The target is the two-component-system connector protein YcgZ, and the starting design is a 90-residue minibinder. All structures and binding effects described here come from computer modelling, not from measurement.

Target sequence: MKQRIGVEGKQLNDERTASSEDVQAVIGRVVSSLIIAGKPIYLQEIAAMLMHQANEATDPGLKKHCLEALRLIADKMN

Starting design: NKKREPYSPEGLASLRRIGIRNQGDTIIVLQMYSKDNDPDDAFLIETEYDEDGDEISRVEYDSKEVKEAVNSDDPFLRRFAKMMMEELEQ

This is the structural model for those sequences.
Amino acid sequence: MKQRIGVEGKQLNDERTASSEDVQAVIGRVVSSLIIAGKPIYLQEIAAMLMHQANEATDPGLKKHCLEALRLIADKMN
Amino acid sequence: NKKREPYSPEGLASLRRIGIRNQGDTIIVLQMYSKDNDPDDAFLIETEYDEDGDEISRVEYDSKEVKEAVNSDDPFLRRFAKMMMEELEQ
């Protein structure tokens, strides 16, 4: 038979679910902010705002998503 | 008028350029700062983050060290330092 033992404090998949969606969300937010500010949408501006959000974040999940967004940008430009 | 820069370790310098490299499970971020595009007032912060977003190393380069970095053996740092110096000359 199968028996499932509750592992202590398991925030299973929900914290990291859809990491692609969470990364897309922070990128979309940054792009929206640039549009509202009337600024050009260049990857440098997106990266700078992502890094700013990562440095300001008190939520580790938000910081992780901002840095993962930076990783995505690096992979597409380099 | 005092504009607040998003990230400025010295409080007055502007973030001018950012470089990003994937390094396996970590990411290295280079951040170029300067005040008024003055190459003698430029500095570079190199930070490595793990996959959870925690900073695992940090190296700061003052303006003299940035100028020396144009000859670095690390092609990522060398290329970024050259771009900094080109951007800071008018």

The binder lays a sheet against a helical face of the target. On its first strand, Ile18 rests against target Ala47 and Met51, and Ile20 against target Leu70 and Ala74. Binder Asn22 and the backbone of residues 24 to 26 hydrogen-bond to target Arg71. On the second strand, Ile27 meets target Leu70 and Arg71, while Val29 and Gln31 meet target Met51. Binder Tyr49 touches target Met51 and Leu67, and binder Asp52 forms a salt bridge with target Lys64.

## Mutant 1: I20L, I27L

Binder Ile20 contacts target Leu70, Ala74 and, through a backbone hydrogen bond, Asn78; Ile27 contacts target Leu70 and Arg71. The double mutant is thought to leave the binder better able to bind, and it becomes the running best. Leu20 gives up the Asn78 bond but reaches target Ile73 and Met77, while Leu27 keeps the same partners. Leucine branches farther from the backbone and may fill this nonpolar patch better, though neither change is tested alone.

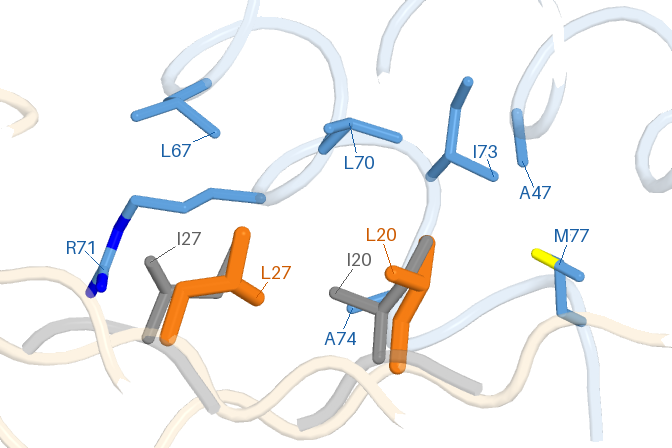
I20L and I27L near target Leu70, Arg71, Ile73, Ala74 and Met77, with old side chains gray, new ones orange and target residues blue. Here and below, any dashes link polar atoms that lie close in one sampled model; some don't hold up in repeat predictions, and the text doesn't count them.

## Mutant 2: R17A, N22V

Binder Arg17 grazes target Gln44, and Asn22 lies against target Arg71 and hydrogen-bonds to its backbone. Swapped into the running best, these changes are predicted not to alter binding appreciably, and they are not kept. Ala17 still grazes Gln44. Val22 retains the packing without the bond, and the backbone of binder Asp50 gains a bond to Arg71, which may compensate.

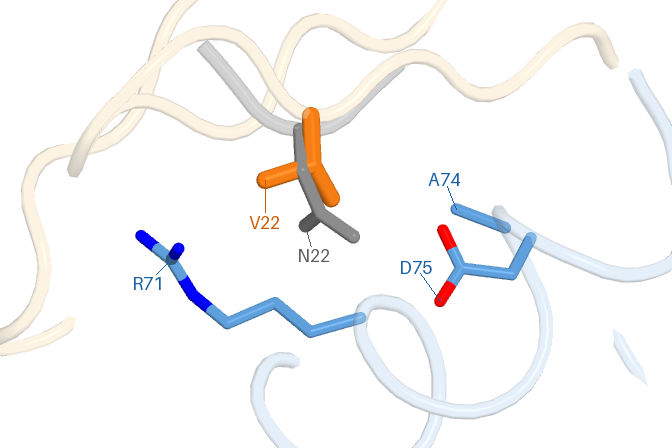
N22V beside target Arg71, Ala74 and Asp75.

## Mutant 3: L27A

Binder Leu27 sits against target Leu70 and Arg71. L27A likely disfavors complex formation strongly, and the model finds no reliable placement for the binder. A methyl group probably cannot cover the nonpolar surface that leucine buries.

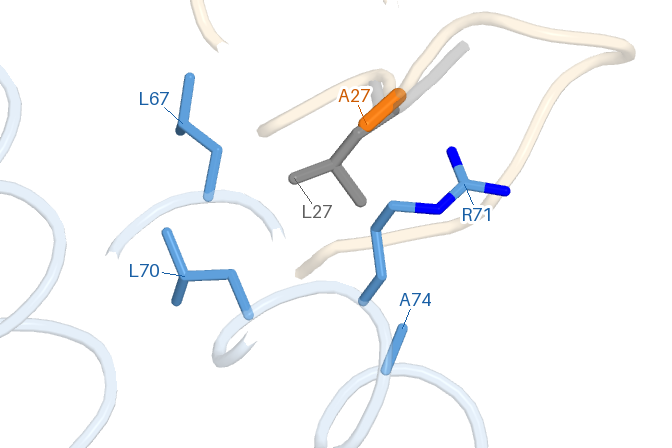
L27A, laid onto the earlier design's pose, near target Leu67, Leu70, Arg71 and Ala74.

## Mutant 4: D25F, L27V

Binder Asp25 bonds to target Arg71 through its backbone, and Leu27 touches target Leu70 and Arg71. This mutant's affinity is estimated to be far lower than that of the running best. Phe25 only brushes Arg71, and Val27 keeps Arg71 but loses Leu70. Valine may be too short, although the paired changes prevent firm attribution.

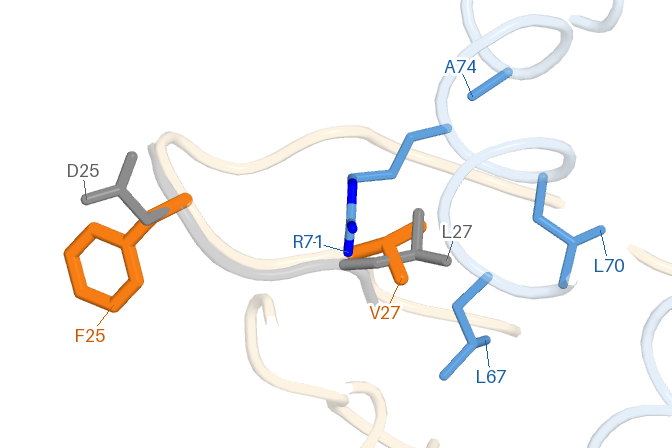
L27V and D25F near target Leu67, Leu70, Arg71 and Ala74.

## Mutant 5: L27D

Aspartate replaces the binder leucine that contacts target Leu70 and Arg71. Relative to the running best, L27D is predicted to make a much poorer binder. Asp27 forms a salt bridge with Arg71, but the pose shifts: binder Leu20 leaves target Ile73 and Met77 for Arg71, and Asn22 loses its backbone partner there. The charge pair apparently cannot repay the lost nonpolar packing.

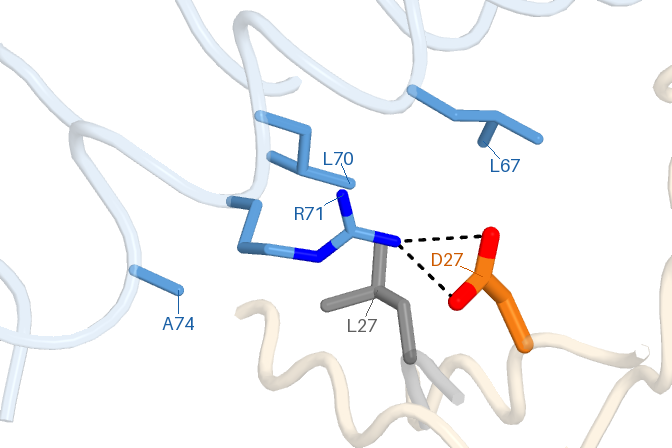
L27D near target Leu67, Leu70, Arg71 and Ala74.

## Mutant 6: N22Y, V29M

Binder Asn22 touches and hydrogen-bonds to target Arg71, and Val29 rests against target Met51. With N22Y and V29M present, modelled binding appears greatly diminished. No dependable pose emerges. Both replacements are larger and could crowd the interface, but their effects cannot be separated.

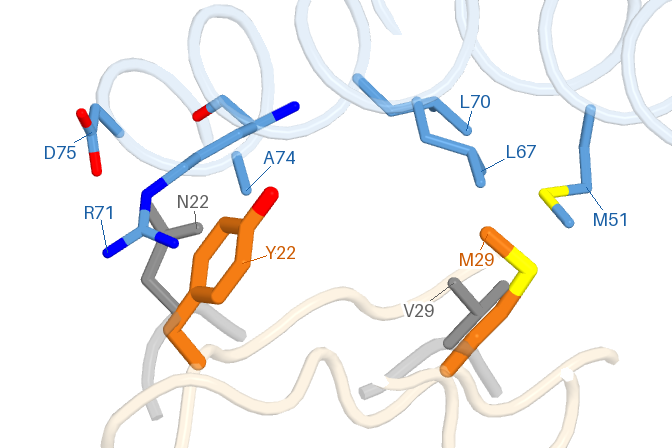
N22Y and V29M with target Met51, Leu70, Arg71 and Asp75.

## Mutant 7: N22S

Binder Asn22, with its packing and hydrogen bond to target Arg71, is shortened to serine. The N22S variant is thought to be less able to bind the target. Ser22 only skims target Arg71 and Ala74. Since valine is tolerated in mutant 2 without the bond, lost packing is the likelier cause.

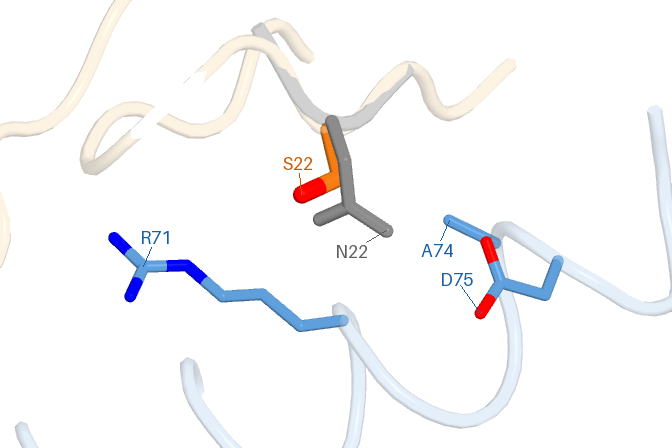
N22S beside target Arg71, Ala74 and Asp75.

## Mutant 8: Y7M, L12S, R17E, E51N

In the running best, binder Tyr7 touches target His52 and Asn55, and Leu12 touches that same histidine. Binder Arg17 and Glu51 graze target Gln44 and Lys64, respectively. Together, the changes are expected to leave binding about the same, and they are not carried forward. Met7 and Ser12 make no lasting contact, while Glu17 bonds to Gln44 and Asn51 to target Arg71. Binder Asn22 trades one bond to Arg71 for another, and Asp25 loses its own. Gains and losses may cancel.

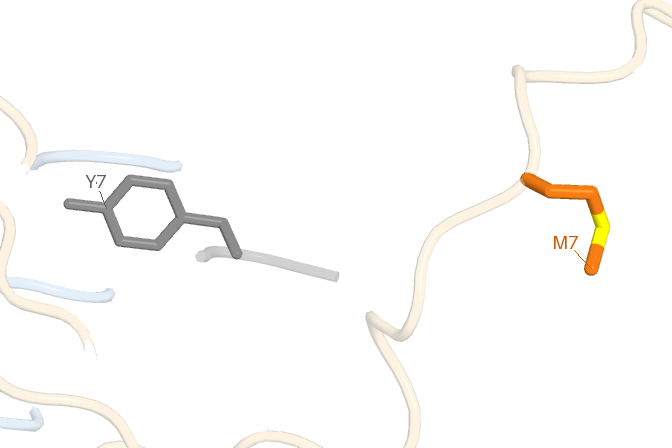
Y7M, with the old binder laid onto the new pose and no target residue close enough to draw.

## Mutant 9: I18M, N22H

Binder Ile18 lies against target Ala47, Ala48 and Met51, with a backbone bond to target Gln44; Asn22 touches and bonds to target Arg71. This pair likely disfavors complex formation by a wide margin. Met18 keeps all of isoleucine's partners, and His22 stays against Arg71 without the bond. The contacts do not explain so large a drop.

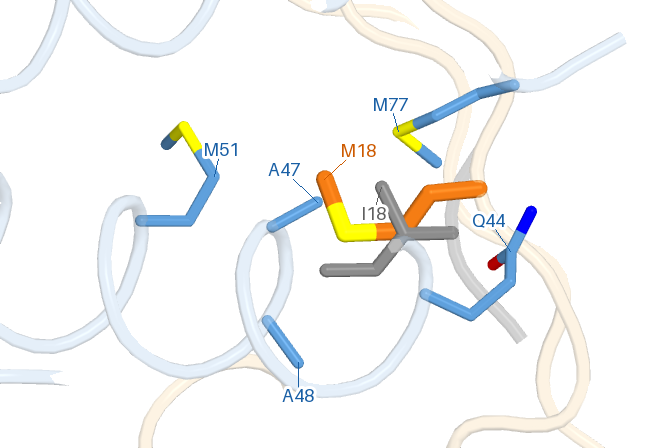
I18M among target Gln44, Ala47, Ala48, Met51 and Met77.

## Mutant 10: N22F, Q31M

Binder Asn22 engages target Arg71, while Gln31 just reaches target Met51. The mutant's affinity is estimated to be lower than that of the running best. Phe22 spreads over target Leu70, Arg71 and Ala74, and Met31 has no consistent partner. Meanwhile binder Ile18 gains packing with target Gln44 but loses Met51, Leu20 loses target Ile73, and Asp25 loses its bond to Arg71. The ring may win its contacts by unsettling its neighbors.

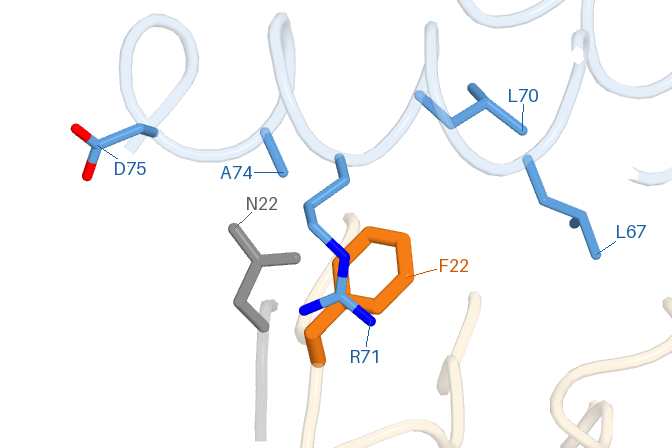
N22F near target Leu70, Arg71, Ala74 and Asp75.

## Mutant 11: I18S, N22Y, D52R, G53E

Binder Ile18 covers target Ala47, Ala48 and Met51, and Asn22 bonds to target Arg71. Binder Asp52 pairs with target Lys64, and Gly53 brushes target Lys63 and Leu67. Relative to the running best, the mutant is predicted to be a far poorer binder. Its placement is uncertain. Serine removes nonpolar bulk, tyrosine may crowd, and arginine brings like charge toward Lys64; any could contribute.

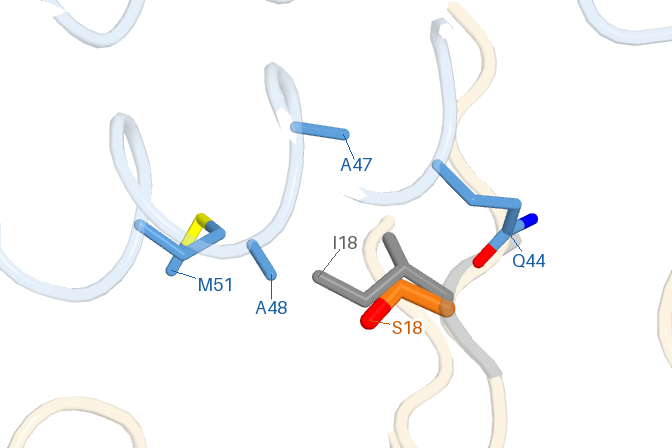
I18S, laid onto the earlier design's pose, near target Gln44, Ala47, Ala48 and Met51.

## Mutant 12: L27W

Tryptophan replaces binder Leu27, the neighbor of target Leu70 and Arg71. In the presence of L27W, predicted binding appears sharply diminished. Trp27 touches target Leu67 and Arg71 but not Leu70. Binder Leu20 loses target Ile73, and Asn22 and Asp25 lose hydrogen bonds to Arg71. Alongside the alanine and aspartate results, this suggests a site that needs a nonpolar group of intermediate size.

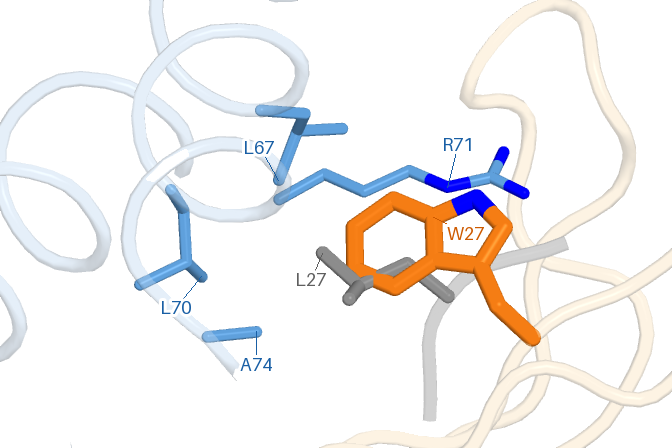
L27W near target Leu67, Leu70, Arg71 and Ala74.

## Mutant 13: G53A

Binder Gly53, in a loop, makes only glancing contact with target Lys63 and Leu67. The G53A variant is thought to be better able to bind, and it becomes the running best. Ala53 nestles against target Lys63, Lys64 and Leu67, and its backbone bonds to Lys63. The added methyl probably fills a small gap and may also steady the loop.

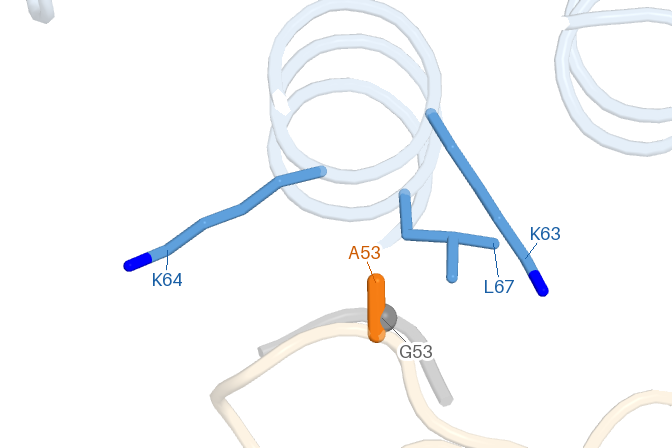
G53A beside target Lys63, Lys64 and Leu67.

## Mutant 14: R17L, D25F

Binder Arg17 grazes target Gln44, and the Asp25 backbone bonds to target Arg71. Swapped into the running best, the pair makes little difference to computed binding and is not kept. Leu17 settles against Gln44, and Phe25 preserves the backbone bond, which needs no particular side chain. Binder Asp52 and Ala53 lose their polar links to target Lys64 and Lys63. The tolerance of Phe25 here points toward L27V as the main problem in mutant 4.

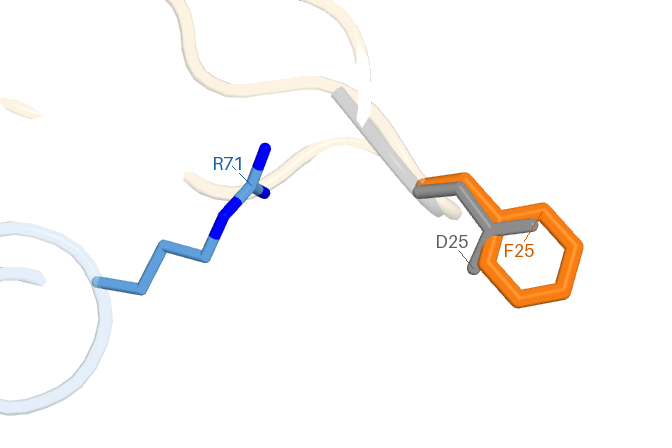
D25F beside target Arg71.

## Mutant 15: P6V, I28T, Q31E, I56L

Binder Pro6, Ile28 and Ile56 have no persistent target contact, and Gln31 lightly touches target Met51 and Asn55. These changes likely favor complex formation, and all are carried into the running best. Glu31 lies against Met51 and hydrogen-bonds to Asn55, while the other new residues stay off the target. Binder Asn22 exchanges its bond to the target Arg71 backbone for one to the side chain, and Ala53 loses packing with target Lys63 and Leu67. Glu31 is a plausible source of the gain, but it is not isolated.

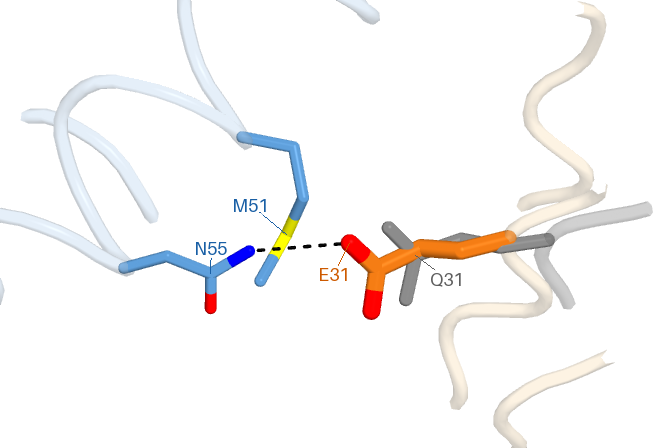
Q31E beside target Met51 and Asn55.

## Mutant 16: Y7F, I18S, D50S, A53G

Binder Tyr7 brushes target His52, and Ile18 covers target Ala47, Ala48 and Met51. The backbone of binder Asp50 bonds to target Arg71, and Ala53 touches target Lys64. This mutant's affinity is estimated to be far below that of the running best. The model cannot place it with confidence. I18S, shared with mutant 11, is a suspect, but A53G also undoes an earlier gain.

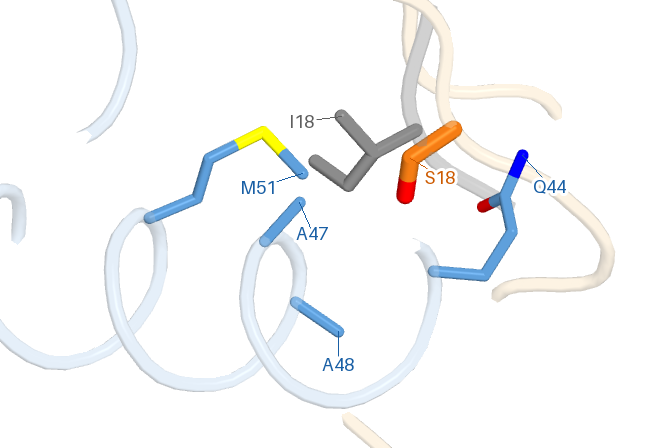
I18S near target Gln44, Ala47, Ala48 and Met51.

## Mutant 17: L20I, N22D, L27V, E31P

Binder Leu20 contacts target Leu70, Ile73 and Ala74; Asn22 bonds to target Arg71 and Asp75; Leu27 touches Arg71; and Glu31 engages target Met51 and Asn55. Relative to the running best, these changes are expected to make a much poorer binder. No trustworthy pose results. Both leucines are gone, Asp22 could repel Asp75, and proline could disrupt the strand, so no single cause stands out.

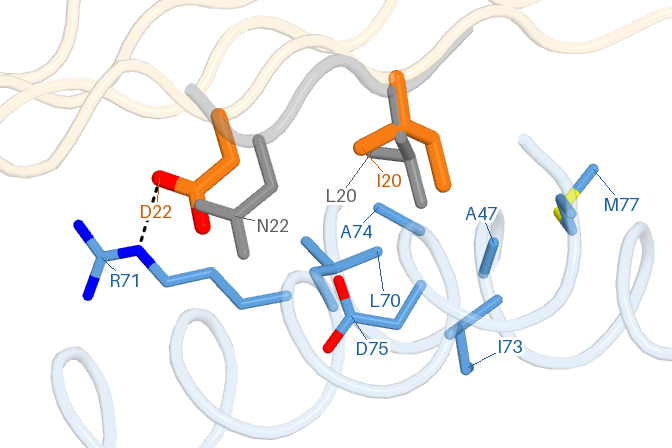
L20I and N22D near target Leu70, Arg71, Ile73, Ala74 and Asp75.

## Mutant 18: T26S

Binder Thr26 makes marginal contact with target Arg71. In the presence of T26S, modelled binding appears essentially unaffected, and the running best stands. The backbones of binder Ser26 and Gly24 now bond to Arg71, while that of Asp25 lets go. The turn seems to offer the arginine interchangeable partners.

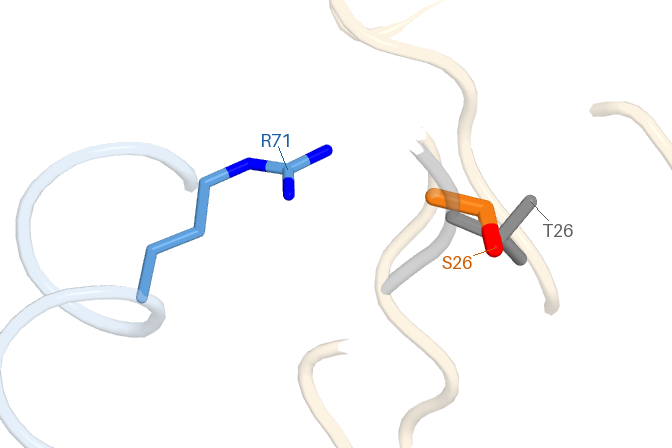
T26S beside target Arg71.

## The final design and what the target wants

The best design overall is mutant 15, which carries P6V, I20L, I27L, I28T, Q31E, G53A and I56L. It is predicted to bind far better than the starting design, with a confidently modelled interface.

Final design: NKKREVYSPEGLASLRRIGLRNQGDTLTVLEMYSKDNDPDDAFLIETEYDEDADELSRVEYDSKEVKEAVNSDDPFLRRFAKMMMEELEQ

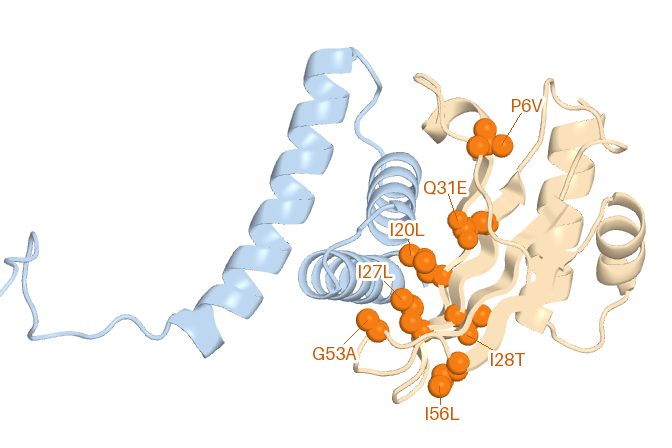
The whole final complex, with the target pale blue, the binder pale orange and side chains that differ from the start as orange spheres.

The predictions favor medium-sized nonpolar side chains along the binder's strands: isoleucine at 18 for target Ala47, Ala48 and Met51, leucine at 20 for target Leu70, Ile73 and Ala74, and leucine at 27 against target Arg71. Position 27 has the clearest requirements, with alanine, aspartate and tryptophan each heavily penalized. Position 22 suits a compact residue such as asparagine or valine; serine fares worse, as does every mutant with a ring there.

Around this core, the models favor backbone hydrogen bonds to target Gln44 and Arg71, alanine at binder position 53 beside target Lys64 and, less certainly, glutamate at 31 facing target Met51 and Asn55. Binder Val29, Tyr49 and Asp52 also hold contacts in the final design, whereas positions 17, 25 and 26 appear more forgiving. The predictions argue against shrinking, charging or overfilling the nonpolar core, even when doing so creates a new contact.